Side-chain substitutions in a minibinder against CbpM

The target was the chaperone modulatory protein CbpM from Azospirillaceae.

Target sequence: MGTLTLLTLEAVCARFPDVGEQDIHWWVTQGWVRPDGPLAPEHAADWRFHPVDVARVALIRDLRHDMGVADDTLPLVLSLIDQVYSLRAALHGVAGVLDRLPPEVRQTVLAITEEVDPSGP

Starting minibinder sequence: SSSMSSSERVAVGIVFLLEGLVAATLALFRKAFRGDDSLDRIPPDSDEDDVAFLRQASEAVRLGKRAFERMGDDNPEEAFRWFLSELPRSV

Computed backbone of the complex, before any changes:
Amino acid sequence: MGTLTLLTLEAVCARFPDVGEQDIHWWVTQGWVRPDGPLAPEHAADWRFHPVDVARVALIRDLRHDMGVADDTLPLVLSLIDQVYSLRAALHGVAGVLDRLPPEVRQTVLAITEEVDPSGP
Amino acid sequence: SSSMSSSERVAVGIVFLLEGLVAATLALFRKAFRGDDSLDRIPPDSDEDDVAFLRQASEAVRLGKRAFERMGDDNPEEAFRWFLSELPRSV
């Protein structure tokens, strides 16, 4: 299953037949996917892909194939996605602080936040 | 209609993806702000959380493509609303 099963490069290639082995080598070299093991391509047989690494391979494949993102633009898009994830982690921290406030203080903060946060569609 | 250039379509797709991910993030925070869901339900950082977020991003990419296929270049606002309604939550 996911977290207990590390995939070799060969297994990743088998799972993603629409992604070339050379592409995965390139993505690891660029740091877009970071499997366990030495990063140098001559050590690719030693790479072990965690479920998060497999999910990143799938994301990069989808960006290229379904969205048509050029390789020169991939680092920008991946960086922006990573920044959204970092924002999410920061918001988890804020939520933890809110959870520790006295209820009336929390309600005041929430009331102010609702005034600032534009409603979705 | 279908007169958008390839580069314009990619740019709009990137906007859909990023705005969709931001909107999903804010939806989680808005629920915590209103007290509808307990803040203790928001999972801590974990491998499962990382994978769930990346899978949400992958799904957003595929949904963005489908939104374009359904509605074409003439209906970007409607396409975006449909995209947001279909975007799975990260939790």

All structures and outcomes described here were computed from predictions of the binding interface, and none was measured.

The first step introduced L21F into helix 1 of the binder, where leucine had rested against the target's I81. The substitution was predicted to weaken binding greatly, and the starting design remained the incumbent, the best design so far. The variant could not be placed reliably on the target, possibly because a rigid aromatic ring did not fit the space that leucine had occupied.

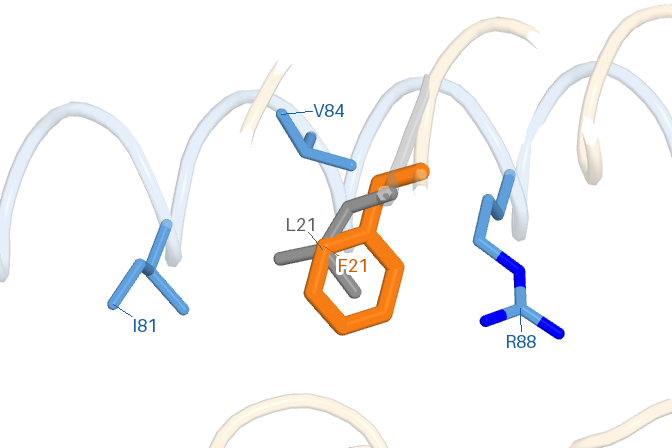
L21F is shown with target residues I81, V84 and R88, with the old side chain in gray, the new one in orange and the target's residues in blue. Dashes in these pictures mark polar contacts in a single prediction; a bond that most other predictions lack is treated as absent in the text.

In helix 3, A57Y replaced an alanine that touched the target's L59. When it was introduced into the incumbent, predicted binding declined sharply. No dependable arrangement of the complex emerged. Alanine lets helices approach closely, and the much larger tyrosine may have held them apart.

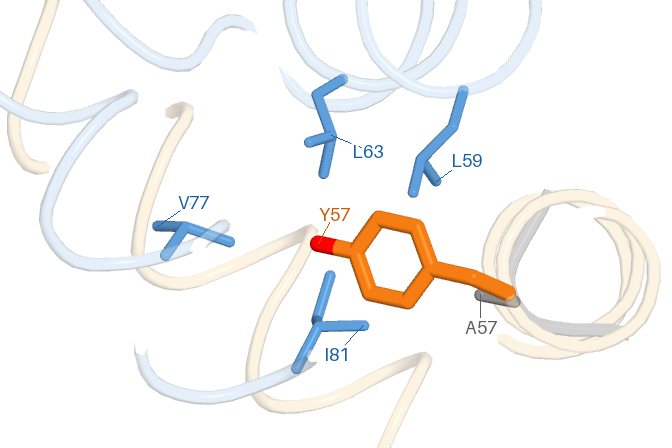
A57Y is overlaid on the earlier design's pose, beside target residues L59, L63, V77 and I81.

The neighbouring substitution, S58L, removed a serine that was hydrogen-bonded to the target's D62. Relative to the incumbent, modelled binding deteriorated severely. The binder's position became uncertain. Leucine has no hydroxyl to offer, and it would probably have crowded the carboxylate with a nonpolar group.

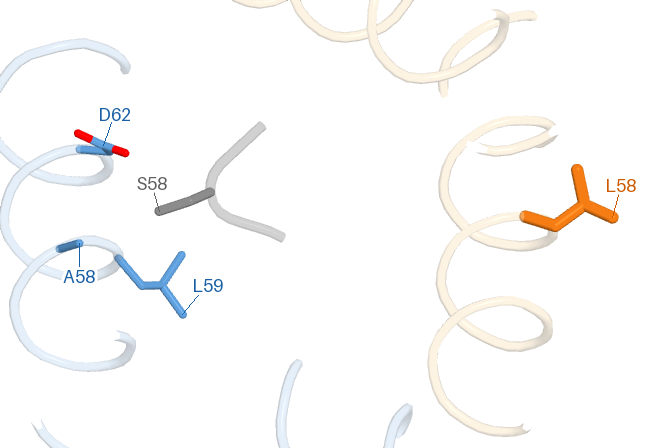
S58L is overlaid on the earlier design's pose, beside target residues A58, L59 and D62.

I14S altered a helix 1 isoleucine that lay against the target's V77. The prediction flagged a large possible loss of affinity. It gave no trustworthy bound structure, suggesting that a small polar side chain could not stand in for isoleucine on this hydrophobic surface.

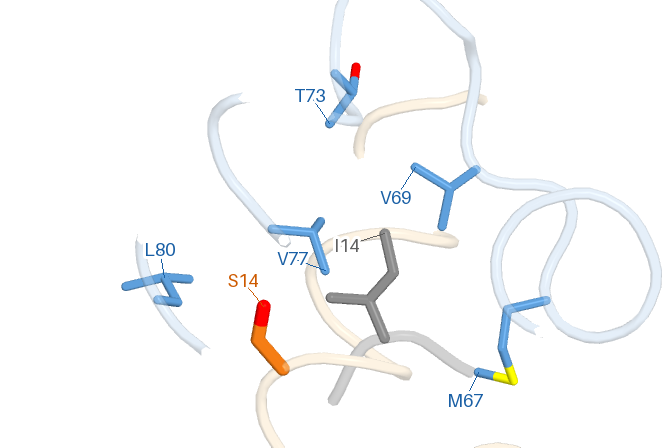
I14S is shown with target residues M67, V69, T73, V77 and L80.

A57L placed leucine at the binder alanine facing the target's L59. Should the binder carry it, affinity was expected to fall steeply. As with tyrosine, no convincing complex was obtained. Since an aliphatic residue fared as poorly as an aromatic one, size was the likely difficulty.

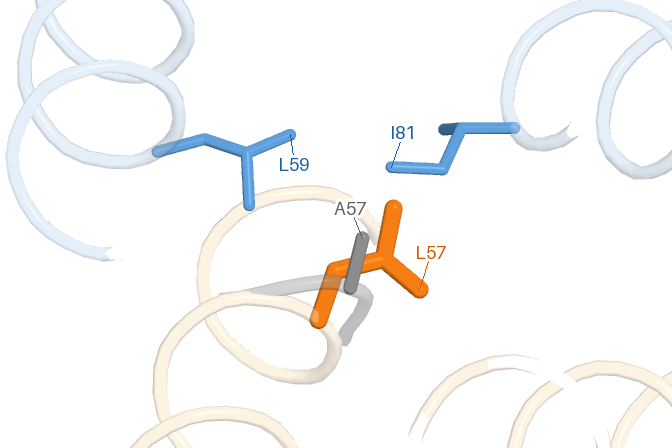
A57L is shown with target residues L59 and I81.

F53L exchanged a helix 3 phenylalanine that contacted the target's I81, V84 and Y85. This variant's computed binding was far weaker than that of the incumbent, which was still the starting design. Its contacts could not be assigned with confidence. Leucine kept the hydrophobic character, so the breadth and flatness of the ring may have been what mattered.

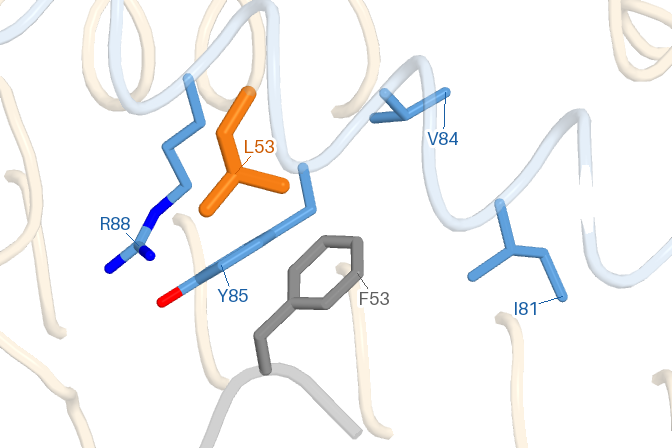
F53L is overlaid on the earlier design's pose, beside target residues I81, V84, Y85 and R88.

S90Q changed a serine in helix 4 that had no consistent contact with the target. The substitution was predicted to leave binding essentially unchanged and was not retained. Glutamine likewise found no lasting partner, as might be expected of a polar exchange outside the interface, although the binder's L18 picked up a contact with the target's I81.

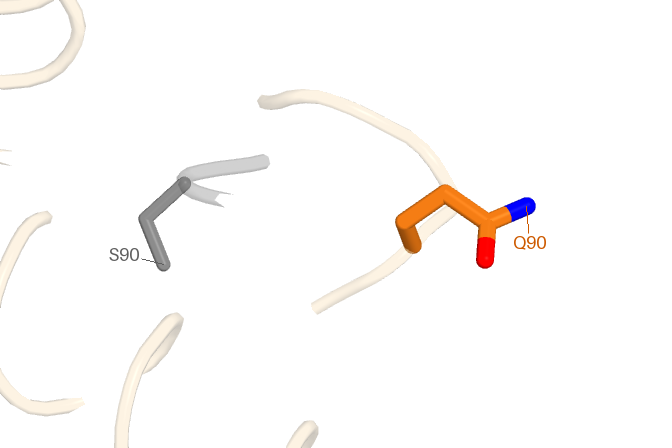
S90Q is shown with the old binder overlaid on the new pose and no target residue near enough to draw.

F33L replaced a helix 1 phenylalanine that lay against the target's L98, L110 and T113. With leucine in place, predicted binding improved greatly, and the variant became the incumbent. L33 contacted the target's A95, L98, V109 and L110 and made a backbone hydrogen bond to its R106. Nearby, the binder's F29 reached the target's A95 and T113, and the binder's R30 reached L110. The smaller side chain seemed to let this whole stretch of helix settle more closely.

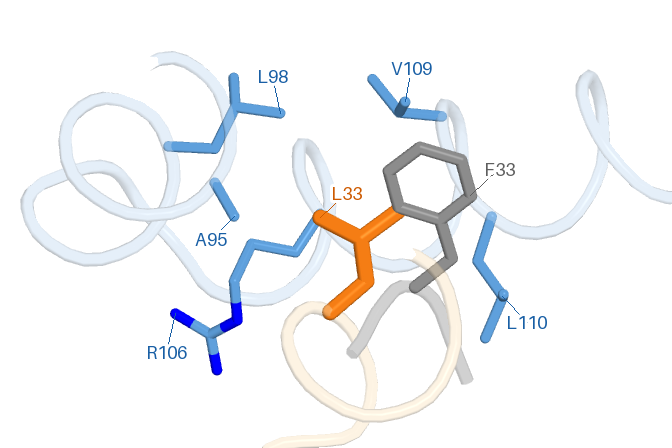
F33L is shown with target residues A95, L98, R106, V109 and L110, with the old binder overlaid on the new pose.

A32L enlarged the adjacent binder alanine, which only grazed the target's A95. Relative to the new incumbent, modelled binding deteriorated, and alanine was kept. L32 did pack against the target's L91 and A95, but the binder's F29 lost the target's V94 and A95, and the binder's L33 also lost A95. The added bulk apparently competed for a surface that its neighbours already covered.

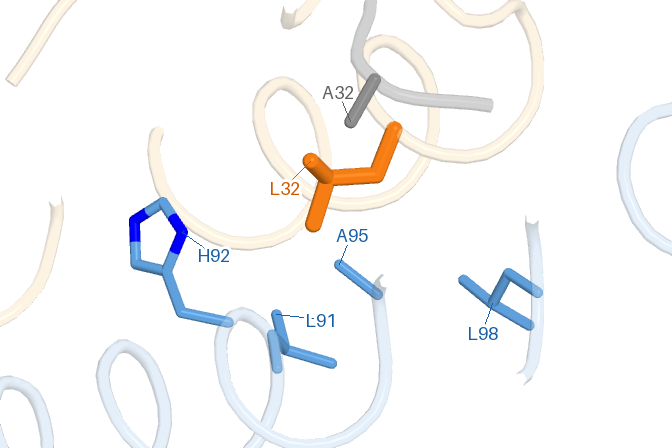
A32L is shown with target residues L91, H92, A95 and L98.

R34G removed a helix 1 arginine that leaned on the target's L110. The calculation pointed to a large loss of affinity, and the incumbent stood. Glycine scarcely reached L110, and the binder's F29, R30 and L33 lost the target's T113, L110 and V109, respectively, although the binder's L54 gained the target's V52. Removing a long side chain and introducing a flexible residue may together have loosened this end of the helix.

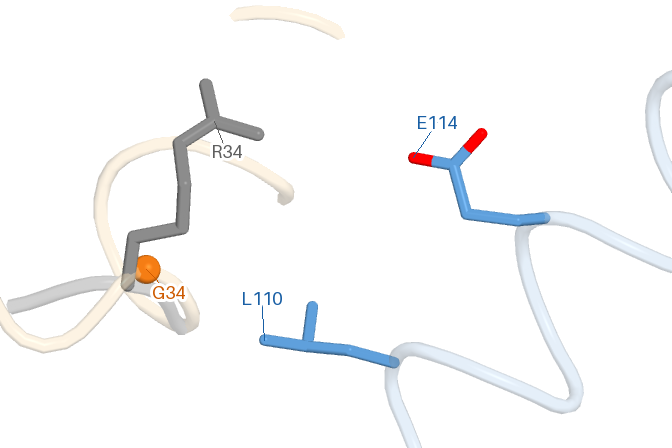
R34G is shown with target residues L110 and E114.

F53I replaced the helix 3 phenylalanine, which in this incumbent touched the target's I81, V84, Y85 and R88. A binder carrying it was expected to have much lower affinity, and it was set aside. The variant had no well-defined position on the target. Isoleucine thus behaved as leucine had, supporting the inference that this site needed more than a branched aliphatic group could supply.

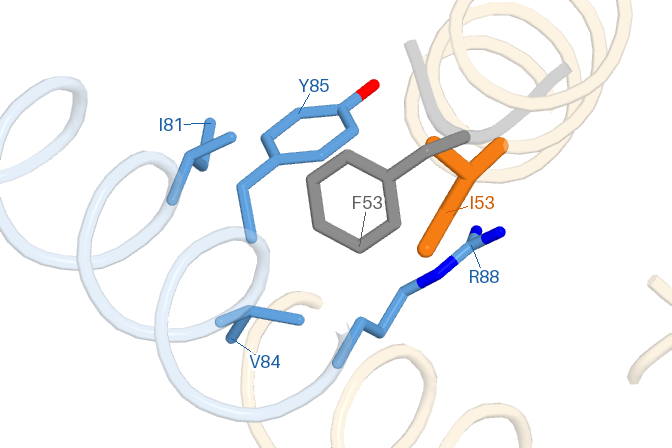
F53I is shown with target residues I81, V84, Y85 and R88.

A57L was then made in the F33L background, where the alanine still touched the target's L59. This variant's computed binding was far weaker than the incumbent's, so alanine stayed. The complex was again uncertain, and the change in helix 1 had evidently created no extra room at this point on helix 3.

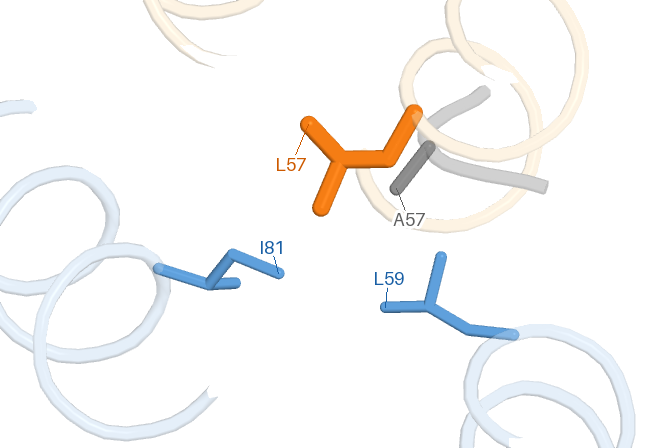
A57L is shown beside the target's L59 and I81.

D50Q replaced a helix 3 aspartate that contacted the target's V52 and Y85 and was hydrogen-bonded to the latter. The substitution was predicted to strengthen binding and was carried forward with F33L. Glutamine kept both packing contacts without the hydrogen bond, while the binder's D45 bonded to Y85 instead and its D47 reached V52. The binder's F29 lost the target's T113. A neutral amide may have eased repulsion within this acidic stretch of the binder and suited the nearby valine better.

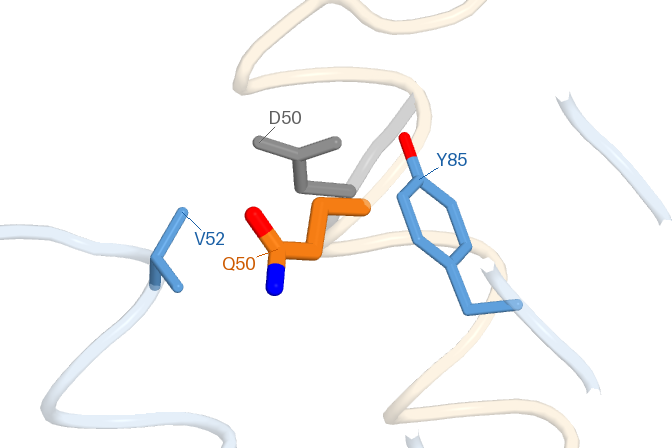
D50Q is shown with target residues V52 and Y85.

The next step combined D40L and D49F. In helix 2, D40 had only brushed the target's H92, whereas in helix 3, D49 had formed a hydrogen bond to the target's Y85 and a salt bridge with its R88. When both substitutions were introduced, predicted binding improved, and the pair joined the incumbent. L40 lay against the target's A95 and D99, and F49 against its Y85, R88, A89 and H92. The binder's T25 and the backbone of its L21 gained hydrogen bonds to the target's R88, and the binder's L26 met the target's D117. Meanwhile, the binder's L21 and D45 lost their contacts with the target's I81 and Y85, respectively. Broader nonpolar packing plausibly outweighed the lost polar bonds, but neither substitution could be credited alone.

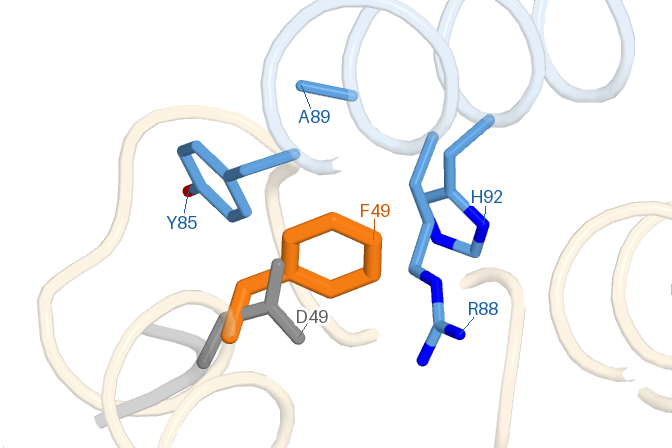
D49F is shown with target residues Y85, R88, A89 and H92.

M71G removed a helix 3 methionine that made no sustained contact with the target. Relative to the incumbent, modelled binding persisted almost unchanged, and methionine was kept. Glycine also stayed clear of the target, which probably accounted for the indifference. Elsewhere, the binder's D37 came close to the like-charged D99 of the target without evident cost.

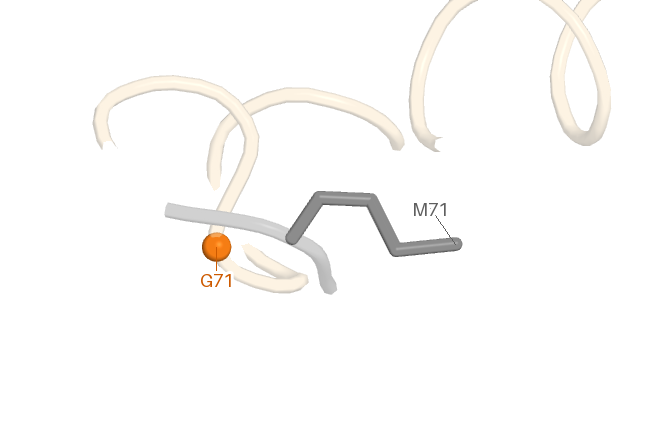
M71G is shown with no target residue near enough to draw.

P88L replaced a proline in the binder's helix 4 that also lacked a regular partner on the target. The prediction flagged a gain in affinity, and the variant became the incumbent. Leucine made no persistent target contact either, and the only addition was between the binder's T25 and the target's L87. The contacts did not explain the result, although replacing proline might have steadied the helix.

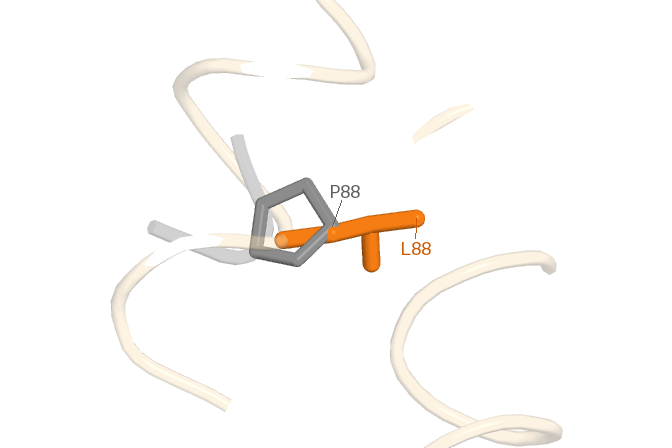
P88L is shown with no target residue close enough to include.

R30Q changed a helix 1 arginine that packed against the target's L110, T113 and P121 and was hydrogen-bonded to the side chain of its T113 and the backbone of its T113, D117 and G120. With glutamine there, affinity was expected to hold about steady, and the incumbent was retained. Q30 kept only the packing against L110 and T113 and the hydrogen bond to the T113 side chain. Arginine's other bonds, largely to the target's terminal loop, therefore appeared to contribute little.

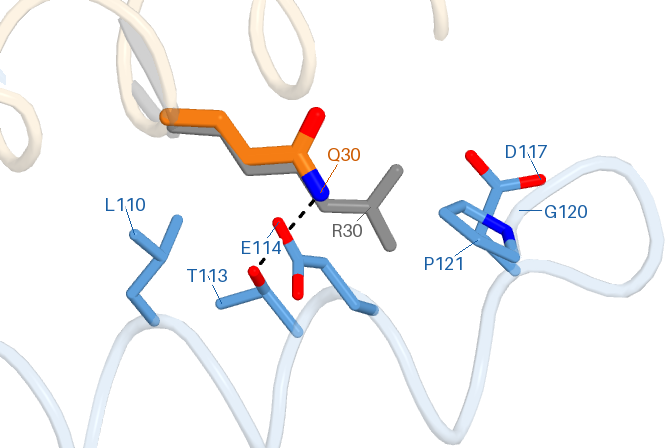
R30Q is shown with target residues L110, T113, E114, D117, G120 and P121.

L17F and I42V were introduced together. In helix 1, L17 had touched the target's M67 and I81, while the loop residue I42 had made a backbone hydrogen bond to the target's H92. This variant's computed binding was on par with the incumbent's, and neither substitution was kept. F17 added the target's L63 to leucine's contacts, and V42 preserved the backbone bond. The binder's R30 gained a salt bridge with the target's D117, but the binder's L18 and L39 lost packing against the target's I81 and H92, respectively. Gains and losses may have cancelled, although the separate effects were unknown.

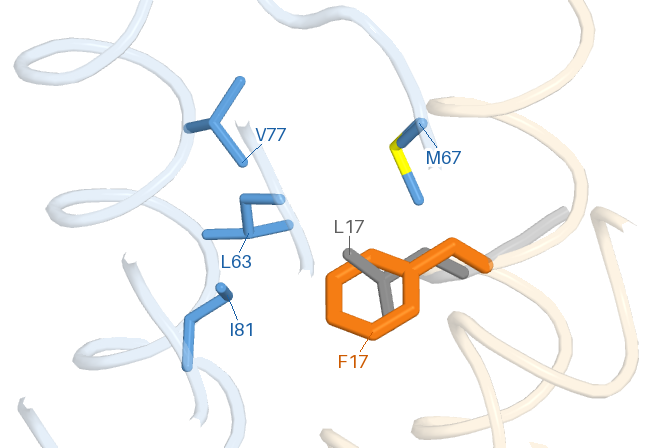
L17F is shown with target residues L63, M67, V77 and I81.

The best design overall carried F33L, D40L, D49F, D50Q and P88L. It had a confidently modelled interface and was predicted to bind far better than the starting design.

Final sequence: SSSMSSSERVAVGIVFLLEGLVAATLALFRKALRGDDSLLRIPPDSDEFQVAFLRQASEAVRLGKRAFERMGDDNPEEAFRWFLSELLRSV

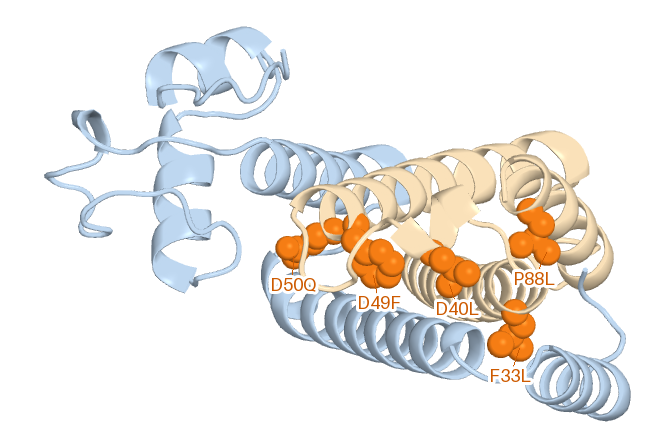
The whole final complex is shown with the target in pale blue, the binder in pale orange and the side chains that differ from the start as orange spheres.

Taken together, the predictions favoured a binder whose helices 1 and 3 presented hydrophobic side chains of closely matched size. They preferred isoleucine at binder position 14 against the target's V77, leucine over phenylalanine at positions 21 and 33, phenylalanine at 53 against the target's I81, V84, Y85 and R88, and alanine at 32 and 57. Leucine at 33, facing the target's A95, L98, V109 and L110, gave the largest predicted gain. Leucine at 40 and phenylalanine at 49 were favoured as a pair over aspartates, and leucine was preferred to proline at binder position 88, outside the interface.

Among polar residues, the predictions favoured serine at 58 for the target's D62, neutral glutamine at 50 beside its V52 and Y85, and arginine at 34, which in the final model lay against the target's L110 and formed a salt bridge with its E114. Position 30 accepted either arginine or glutamine. The changes they disfavoured were added bulk at 21, 32, 57 or 58, a small polar residue at 14, glycine at 34, and a branched aliphatic side chain in place of the ring at 53.